Student: The target is ADP-ribose pyrophosphatase from Chthonomonas: MNKERFYFHDPLAPSPNVPLSPGVSAVLMDSIGRILFLKRHLSDYWSLPGGRIDLLESAAECCIREVLEETGLLTRVVRLISINTDPTSIVAYPDGNVHRSFVLCFLVEHVEGKLRLGEEATDFRWCTPSDLESLLVIPDSRQNALDAWANRLTTFIR

The starting design is a 65-residue minibinder: MRRYTFTEVIKEILKAAREEGADLSPAEAYQVLRDYLKAIGQRDQGTSEQVRGVLAAARRAIRRR

Here is the predicted structure of the unmutated complex.
């Protein structure tokens, strides 16, 4: 099977063919401004912690839950960094499903726990902006990290 | 009736574990919550009744160790 493929502002991208599935991403920074990235099982890409919002949780609850599941870290939401609903941000999966992105990105703050990867992640890395230049990174996660480092007072709305 | 946030529920489980002499990680506390909600066939973790139930389940699990 082919691996997932990401498209951004690409006129050759396949058309989305599944219902919209909102998700979250989490920016967790260390004391020197690095952002935590994960490498997931079955993917060549690095991405922020996150996932799809379940029917019975809020976006903030989803964000905290996904970070805990994937990293072992209990966090709290500090603020919303960005909303990315750009219909040209597309991921095609090997099963033939084509999703378009709908992601709420939160700044989170560590509360308790030590970093311990969940079953879905195979590696982690605390990244500087220059580290991201050398990594294969999901486009949405790259933009969310750049938005976080820009440290703007207001949310990026896309 | 007061509803608990996800973070508050996890912290209450951690506190209950420490009272029983165990030092759970947040990931372990979350597993206790997941197991309890599955056992009672529910997905809502925020009510006082559900929090009381999960804390009792946590204490029982720790006492079996």

Where do they meet?

Tutor: The site spans a target helix bearing Ile64, Arg65, Leu68 and Glu69, and strands bearing Leu74, Thr75 and Glu112. From the binder's first helix, Phe6 rests against that target helix, Thr7 and Ile10 cover Leu74, and Arg18 forms a salt bridge with Glu112. Pro26 and Tyr30 contribute from the binder's second helix, and Arg43 from a loop. All structures and effects on binding here are computational judgments from a predicted interface, not measurements.

Student: Binder Tyr30 lies against target Arg65, Leu68 and Glu69, and hydrogen-bonds to that glutamate. What does Y30E do?

Tutor: Predicted binding is greatly reduced, and the binder cannot be placed reliably. Glutamate probably sacrifices the ring's packing while bringing negative charge near Glu69. The starting design remains our baseline, the best design so far.

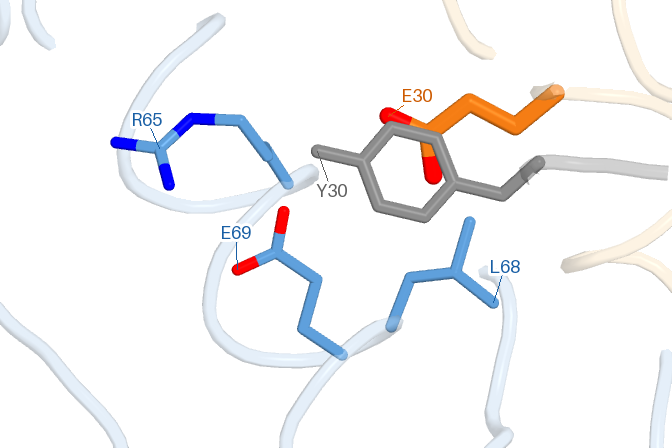
Y30E beside target Arg65, Leu68 and Glu69, with the old side chain gray, the new one orange and target residues blue. In every panel, a dashed line is a polar contact in that particular model; only those that persist from model to model count as bonds in the text.

Student: What about P26K+R43F? Binder Pro26 sits against target Leu74, Glu112 and Gly113, while Arg43 forms a salt bridge with target Asp54 and touches Leu56.

Tutor: This variant underperforms badly in silico and is dropped. No dependable arrangement emerges. Losing proline's compact fit could be responsible, as could losing the salt bridge.

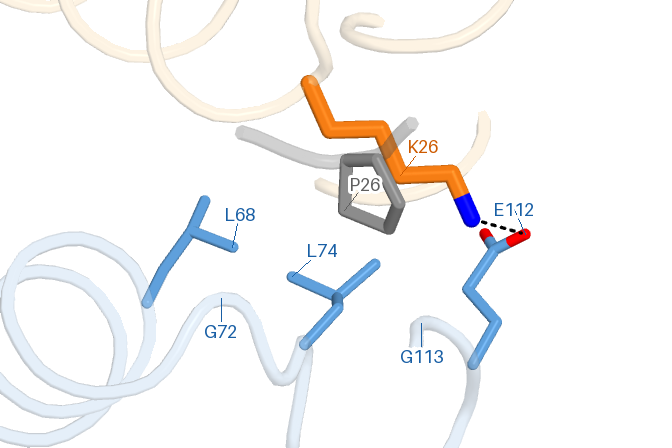
P26K with target Leu74, Glu112 and Gly113.

Student: And P26S+R34K? It replaces the same proline, plus Arg34 in the binder's second helix, which only grazes target Glu69.

Tutor: The pair is predicted to weaken binding, so the baseline stands. The binder's placement is again uncertain. Serine is small but lacks proline's rigid, nonpolar ring, which may matter, though R34K could contribute.

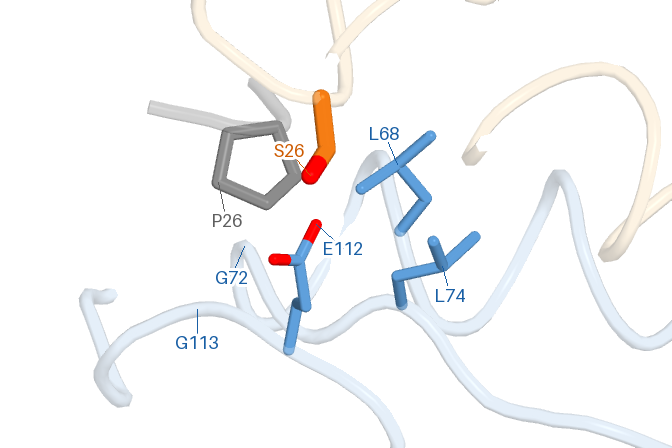
P26S near target Leu68, Leu74 and Gly113.

Student: How does L14V+P26D fare? Alongside the proline, it changes Leu14 in the binder's first helix, which lightly brushes target Glu112.

Tutor: The modelled interface deteriorates sharply, and neither substitution is kept. There is no trustworthy complex to inspect. Aspartate would plausibly be unwelcome between the target's hydrophobic Leu74 and acidic Glu112, but its effect is not separated from valine's.

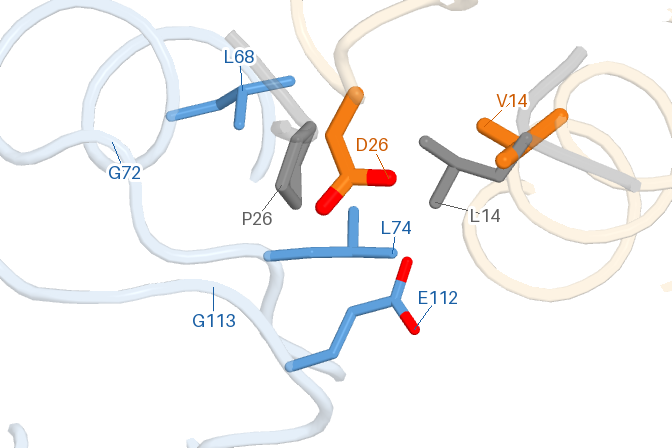
L14V+P26D with target Leu74, Glu112 and Gly113.

Student: Ala27, in the binder's second helix, makes only marginal contact with target Leu68. What happens with A27R?

Tutor: Predicted binding is improved, and this becomes the baseline. Arg27 hydrogen-bonds to the backbone of target Glu69 and Arg116 and lies against Gly72. Its length and hydrogen-bond donors probably let it engage carbonyl oxygens that alanine leaves unused.

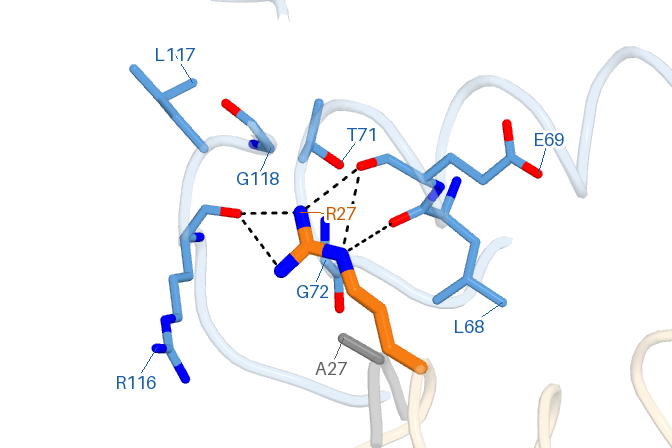
A27R among target Leu68, Glu69, Gly72 and Arg116.

Student: With Arg27 in place, what does P26I do to the binder's contact with target Leu74, Glu112 and Gly113?

Tutor: It underperforms the baseline in silico, so proline stays. Ile26 touches target Leu68, Leu74 and Glu112, but no longer Gly113. Hydrophobicity alone seems insufficient. Proline may fit more snugly, or its constrained backbone may help set the start of the second helix.

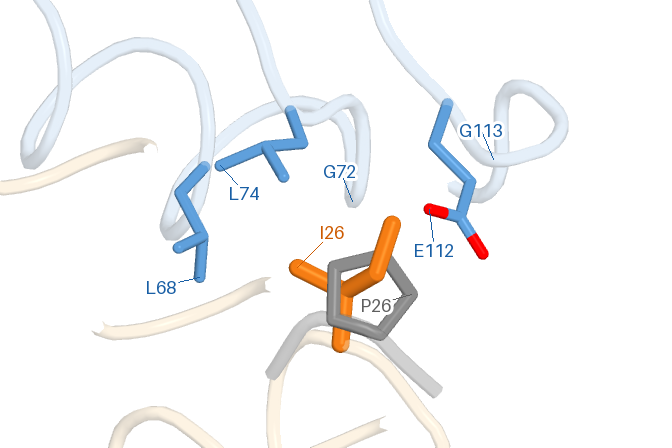
P26I beside target Leu68, Leu74, Glu112 and Gly113.

Student: What about F6L+S25T? Binder Phe6 now rests on target Ile64, while Ser25, in a binder loop, has no consistent target contact.

Tutor: The modelled interface improves, and both substitutions carry forward. Leu6 still meets Ile64, and Thr25 gains no steady partner, so the contacts do not explain the gain. Neither substitution can be credited alone.

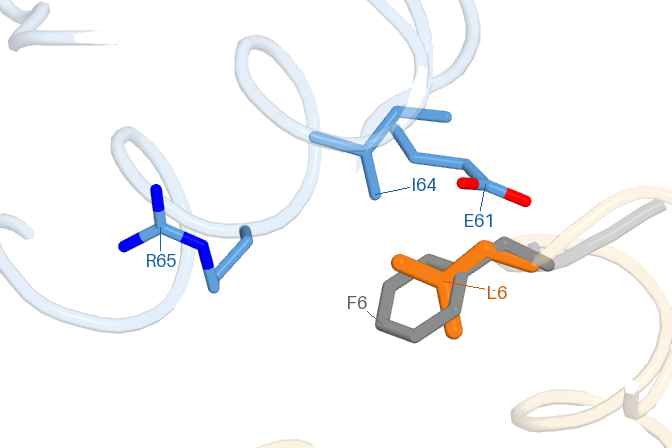
F6L with target Glu61, Ile64 and Arg65.

Student: Lys11, in the binder's first helix, touches target Val111 and sits near the similarly charged Arg76. How does K11L compare?

Tutor: Predicted binding is essentially unchanged, and the baseline keeps lysine. Leu11 contacts target Leu74 and Val111 and removes the like-charge pairing. Apparently neither that repulsion nor the added packing counts for much here.

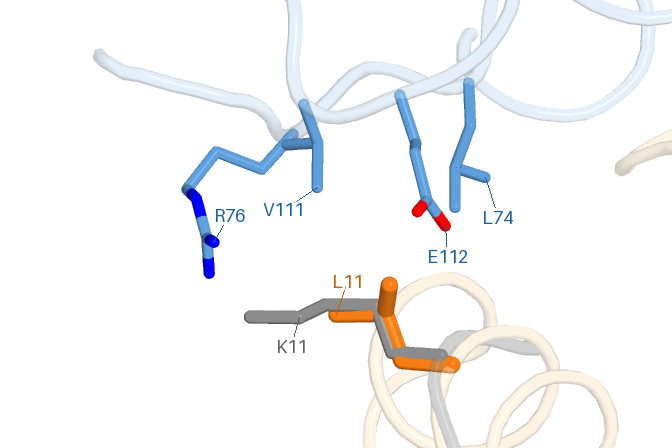
K11L near target Leu74, Arg76 and Val111.

Student: And D44L? Binder Asp44 is a loop residue without a steady contact on the target.

Tutor: That variant outperforms the baseline in silico and replaces it. Leu44 only skims target Glu61, which hardly explains the result. Removing a negative charge near that glutamate may help, or the loop may settle differently.

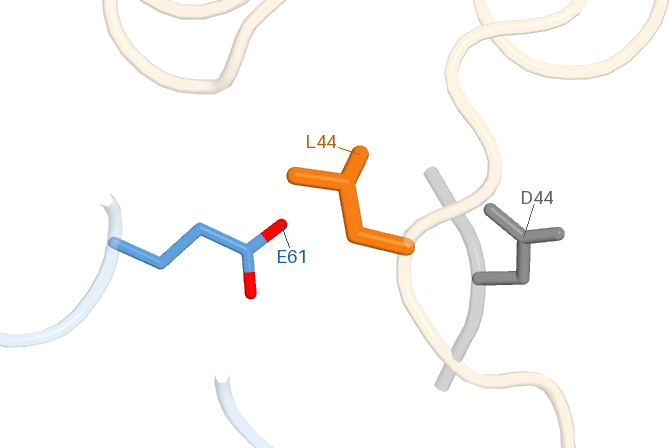
D44L with target Glu61.

Student: Binder Arg27 now hydrogen-bonds to the backbone of target Leu68, Glu69 and Arg116, and leans on Leu68 and Gly72. What does R27F do?

Tutor: It is predicted to weaken binding, so arginine stays. Phe27 lies against Leu68 and Glu69, but the hydrogen bonds vanish, and binder Leu14 also loses its contact with target Glu112. This suggests that the exposed backbone is better served by hydrogen-bond donors than by bulk alone.

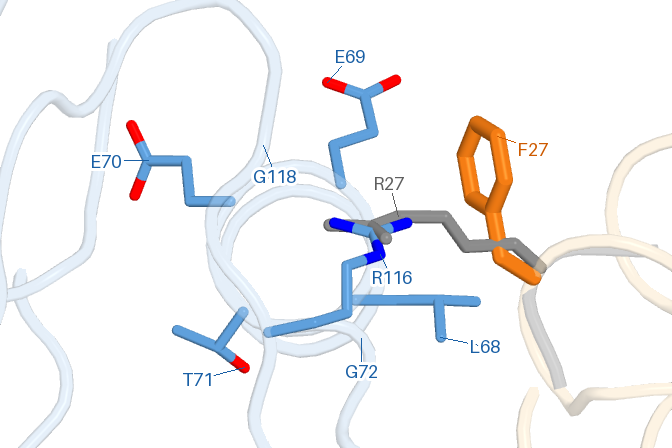
R27F among target Leu68, Glu69, Gly72 and Arg116.

Student: Binder Thr7 touches target Leu74, Arg76 and Val111 and hydrogen-bonds to the Thr75 backbone. What about T7S?

Tutor: The two perform about equally in silico, and threonine is retained. Ser7 keeps the hydrogen bond and the Arg76 contact while giving up Leu74 and Val111. Threonine's methyl group therefore looks dispensable, and the shared hydroxyl may be the more useful part.

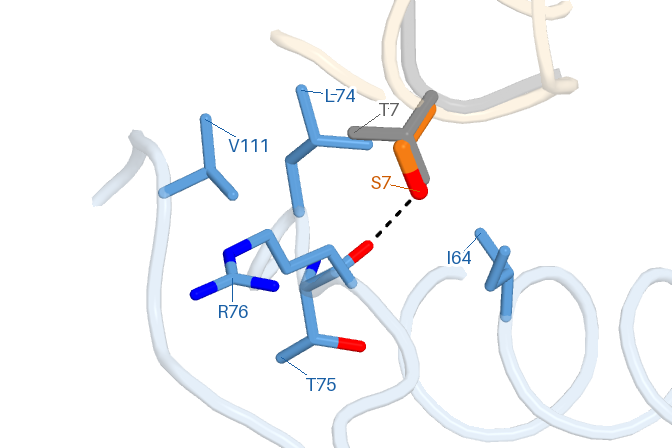
T7S beside target Leu74, Thr75, Arg76 and Val111.

Student: How about K11S+R43L? Binder Lys11 rests on target Val111, and Arg43 now hydrogen-bonds to the backbone of target Leu56.

Tutor: The modelled interface holds roughly level, so the baseline stays as it is. Ser11 scarcely reaches target Leu74 and Val111, while Leu43 makes nonpolar contact with Leu56 in place of the hydrogen bond. Both positions seem tolerant, although opposing effects could be cancelling.

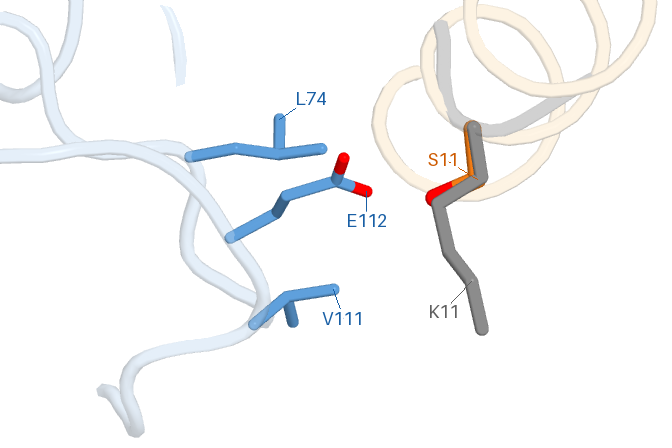
K11S with target Leu74, Val111 and Glu112.

Student: Binder Leu6 currently sits against target Glu61 and Ile64. What follows from L6E?

Tutor: Predicted binding is reduced, and leucine remains. Glu6 makes only faint contact with either residue. A carboxylate is probably a poor partner for nonpolar Ile64, and Glu61 may repel it, whereas leucine and phenylalanine both offer a hydrophobic surface.

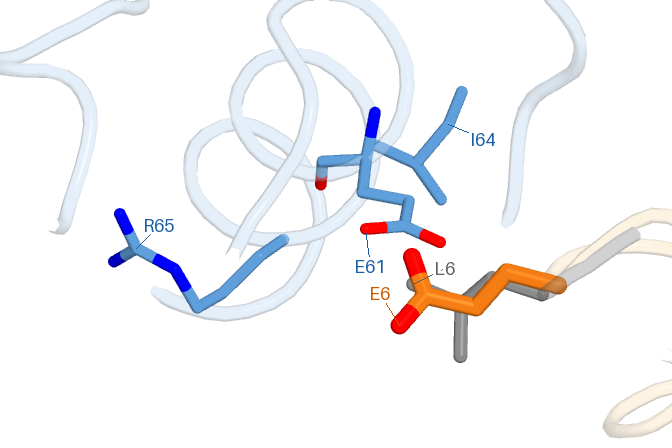
L6E near target Glu61, Ile64 and Arg65.

Student: What does K11R+L14D do? In the baseline, binder Lys11 meets target Val111, and Leu14 lies against target Glu112.

Tutor: The modelled interface deteriorates, and the pair is set aside. Arg11 keeps the Val111 contact and forms a salt bridge with Glu112, but binder Arg18 loses its own bridge to that residue. Asp14 also puts negative charge beside Glu112. The likely picture is one salt bridge traded for another, with repulsion replacing packing, though the substitutions' separate effects are unknown.

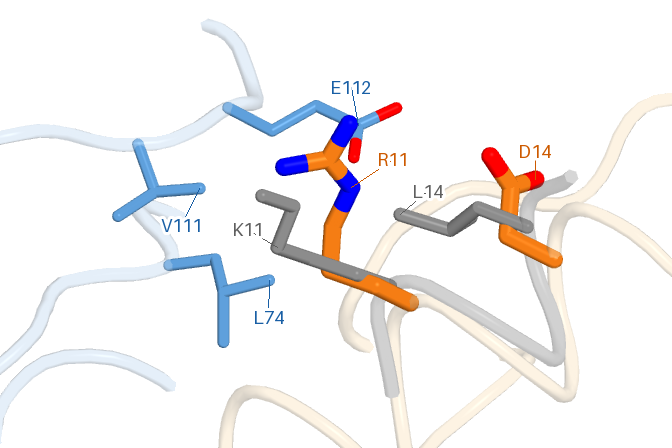
K11R+L14D with target Leu74, Val111 and Glu112.

Student: Ser48, in the binder's third helix, has no persistent target contact. What about S48E?

Tutor: There is no appreciable change in predicted binding, and serine stays. Glu48 finds no regular partner either, so the position presumably lies too far from the target for its charge to matter.

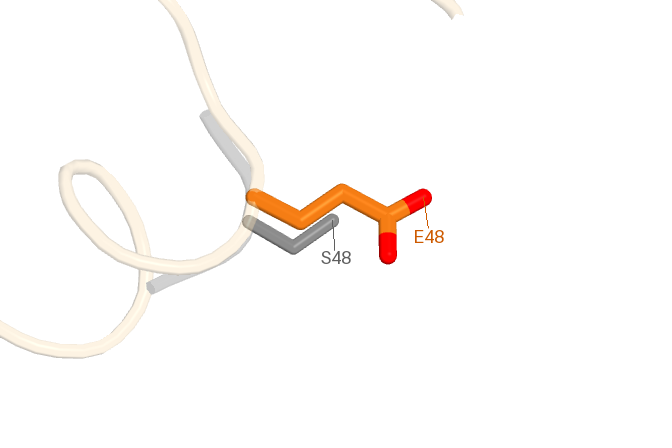
S48E, with no target residue close enough to be drawn.

Student: Binder Pro26 now nestles against target Leu74 and Gly113. How does P26F fare?

Tutor: It underperforms by a wide margin in silico, so proline is kept. With no reliable placement, the new contacts are unknown. The aromatic ring may be too large for this close approach. Since small, charged and branched replacements also appear in variants that underperform, proline's particular shape and rigidity probably matter.

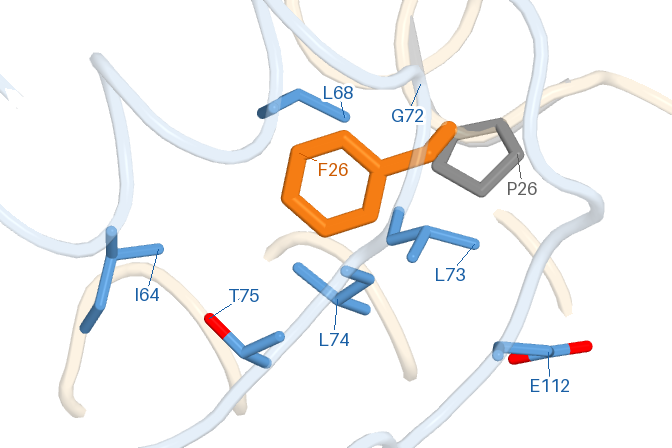
P26F laid onto the baseline's pose, with target Leu68, Leu74 and Glu112 among the residues drawn.

Student: Which design comes out best overall?

Tutor: The one carrying F6L+S25T+A27R+D44L: MRRYTLTEVIKEILKAAREEGADLTPREAYQVLRDYLKAIGQRLQGTSEQVRGVLAAARRAIRRR

It far outperforms the starting design in silico, and its interface is predicted with confidence.

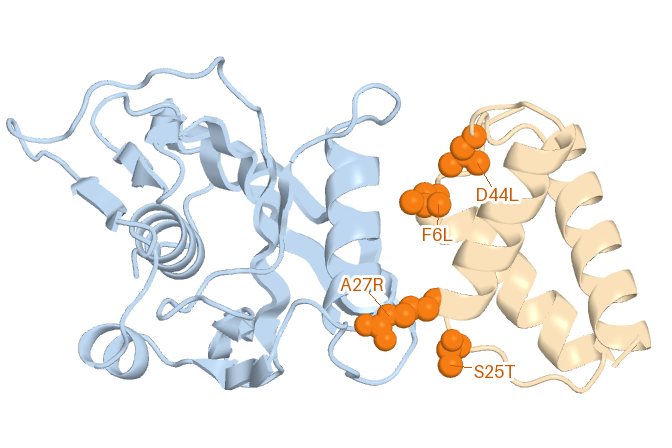
The whole final complex, with the target pale blue, the binder pale orange and the side chains of F6L+S25T+A27R+D44L as orange spheres.

Student: So what does this target want from a binder?

Tutor: On the binder's second helix, the predictions favor Pro26 against target Leu74 and Gly113, a long hydrogen-bond donor such as Arg27 reaching the backbone of Leu68, Glu69 and Arg116, and the Tyr30 ring over Arg65 and Leu68.

On the first helix, they favor a hydrophobic residue at position 6 against target Ile64, and accept threonine or serine at 7 for the Thr75 backbone. The best design also keeps Ile10 on target Leu74, with Leu14 and Arg18 at Glu112, although no variant isolates their contributions. Leucine is preferred to aspartate at binder position 44, while 11, 48 and perhaps 43 leave room for variation.

The predictions argue against replacing Pro26, exchanging Arg27's hydrogen bonds for aromatic bulk, or putting acidic side chains at binder positions 6, 30 and probably 14, each of which faces a target glutamate.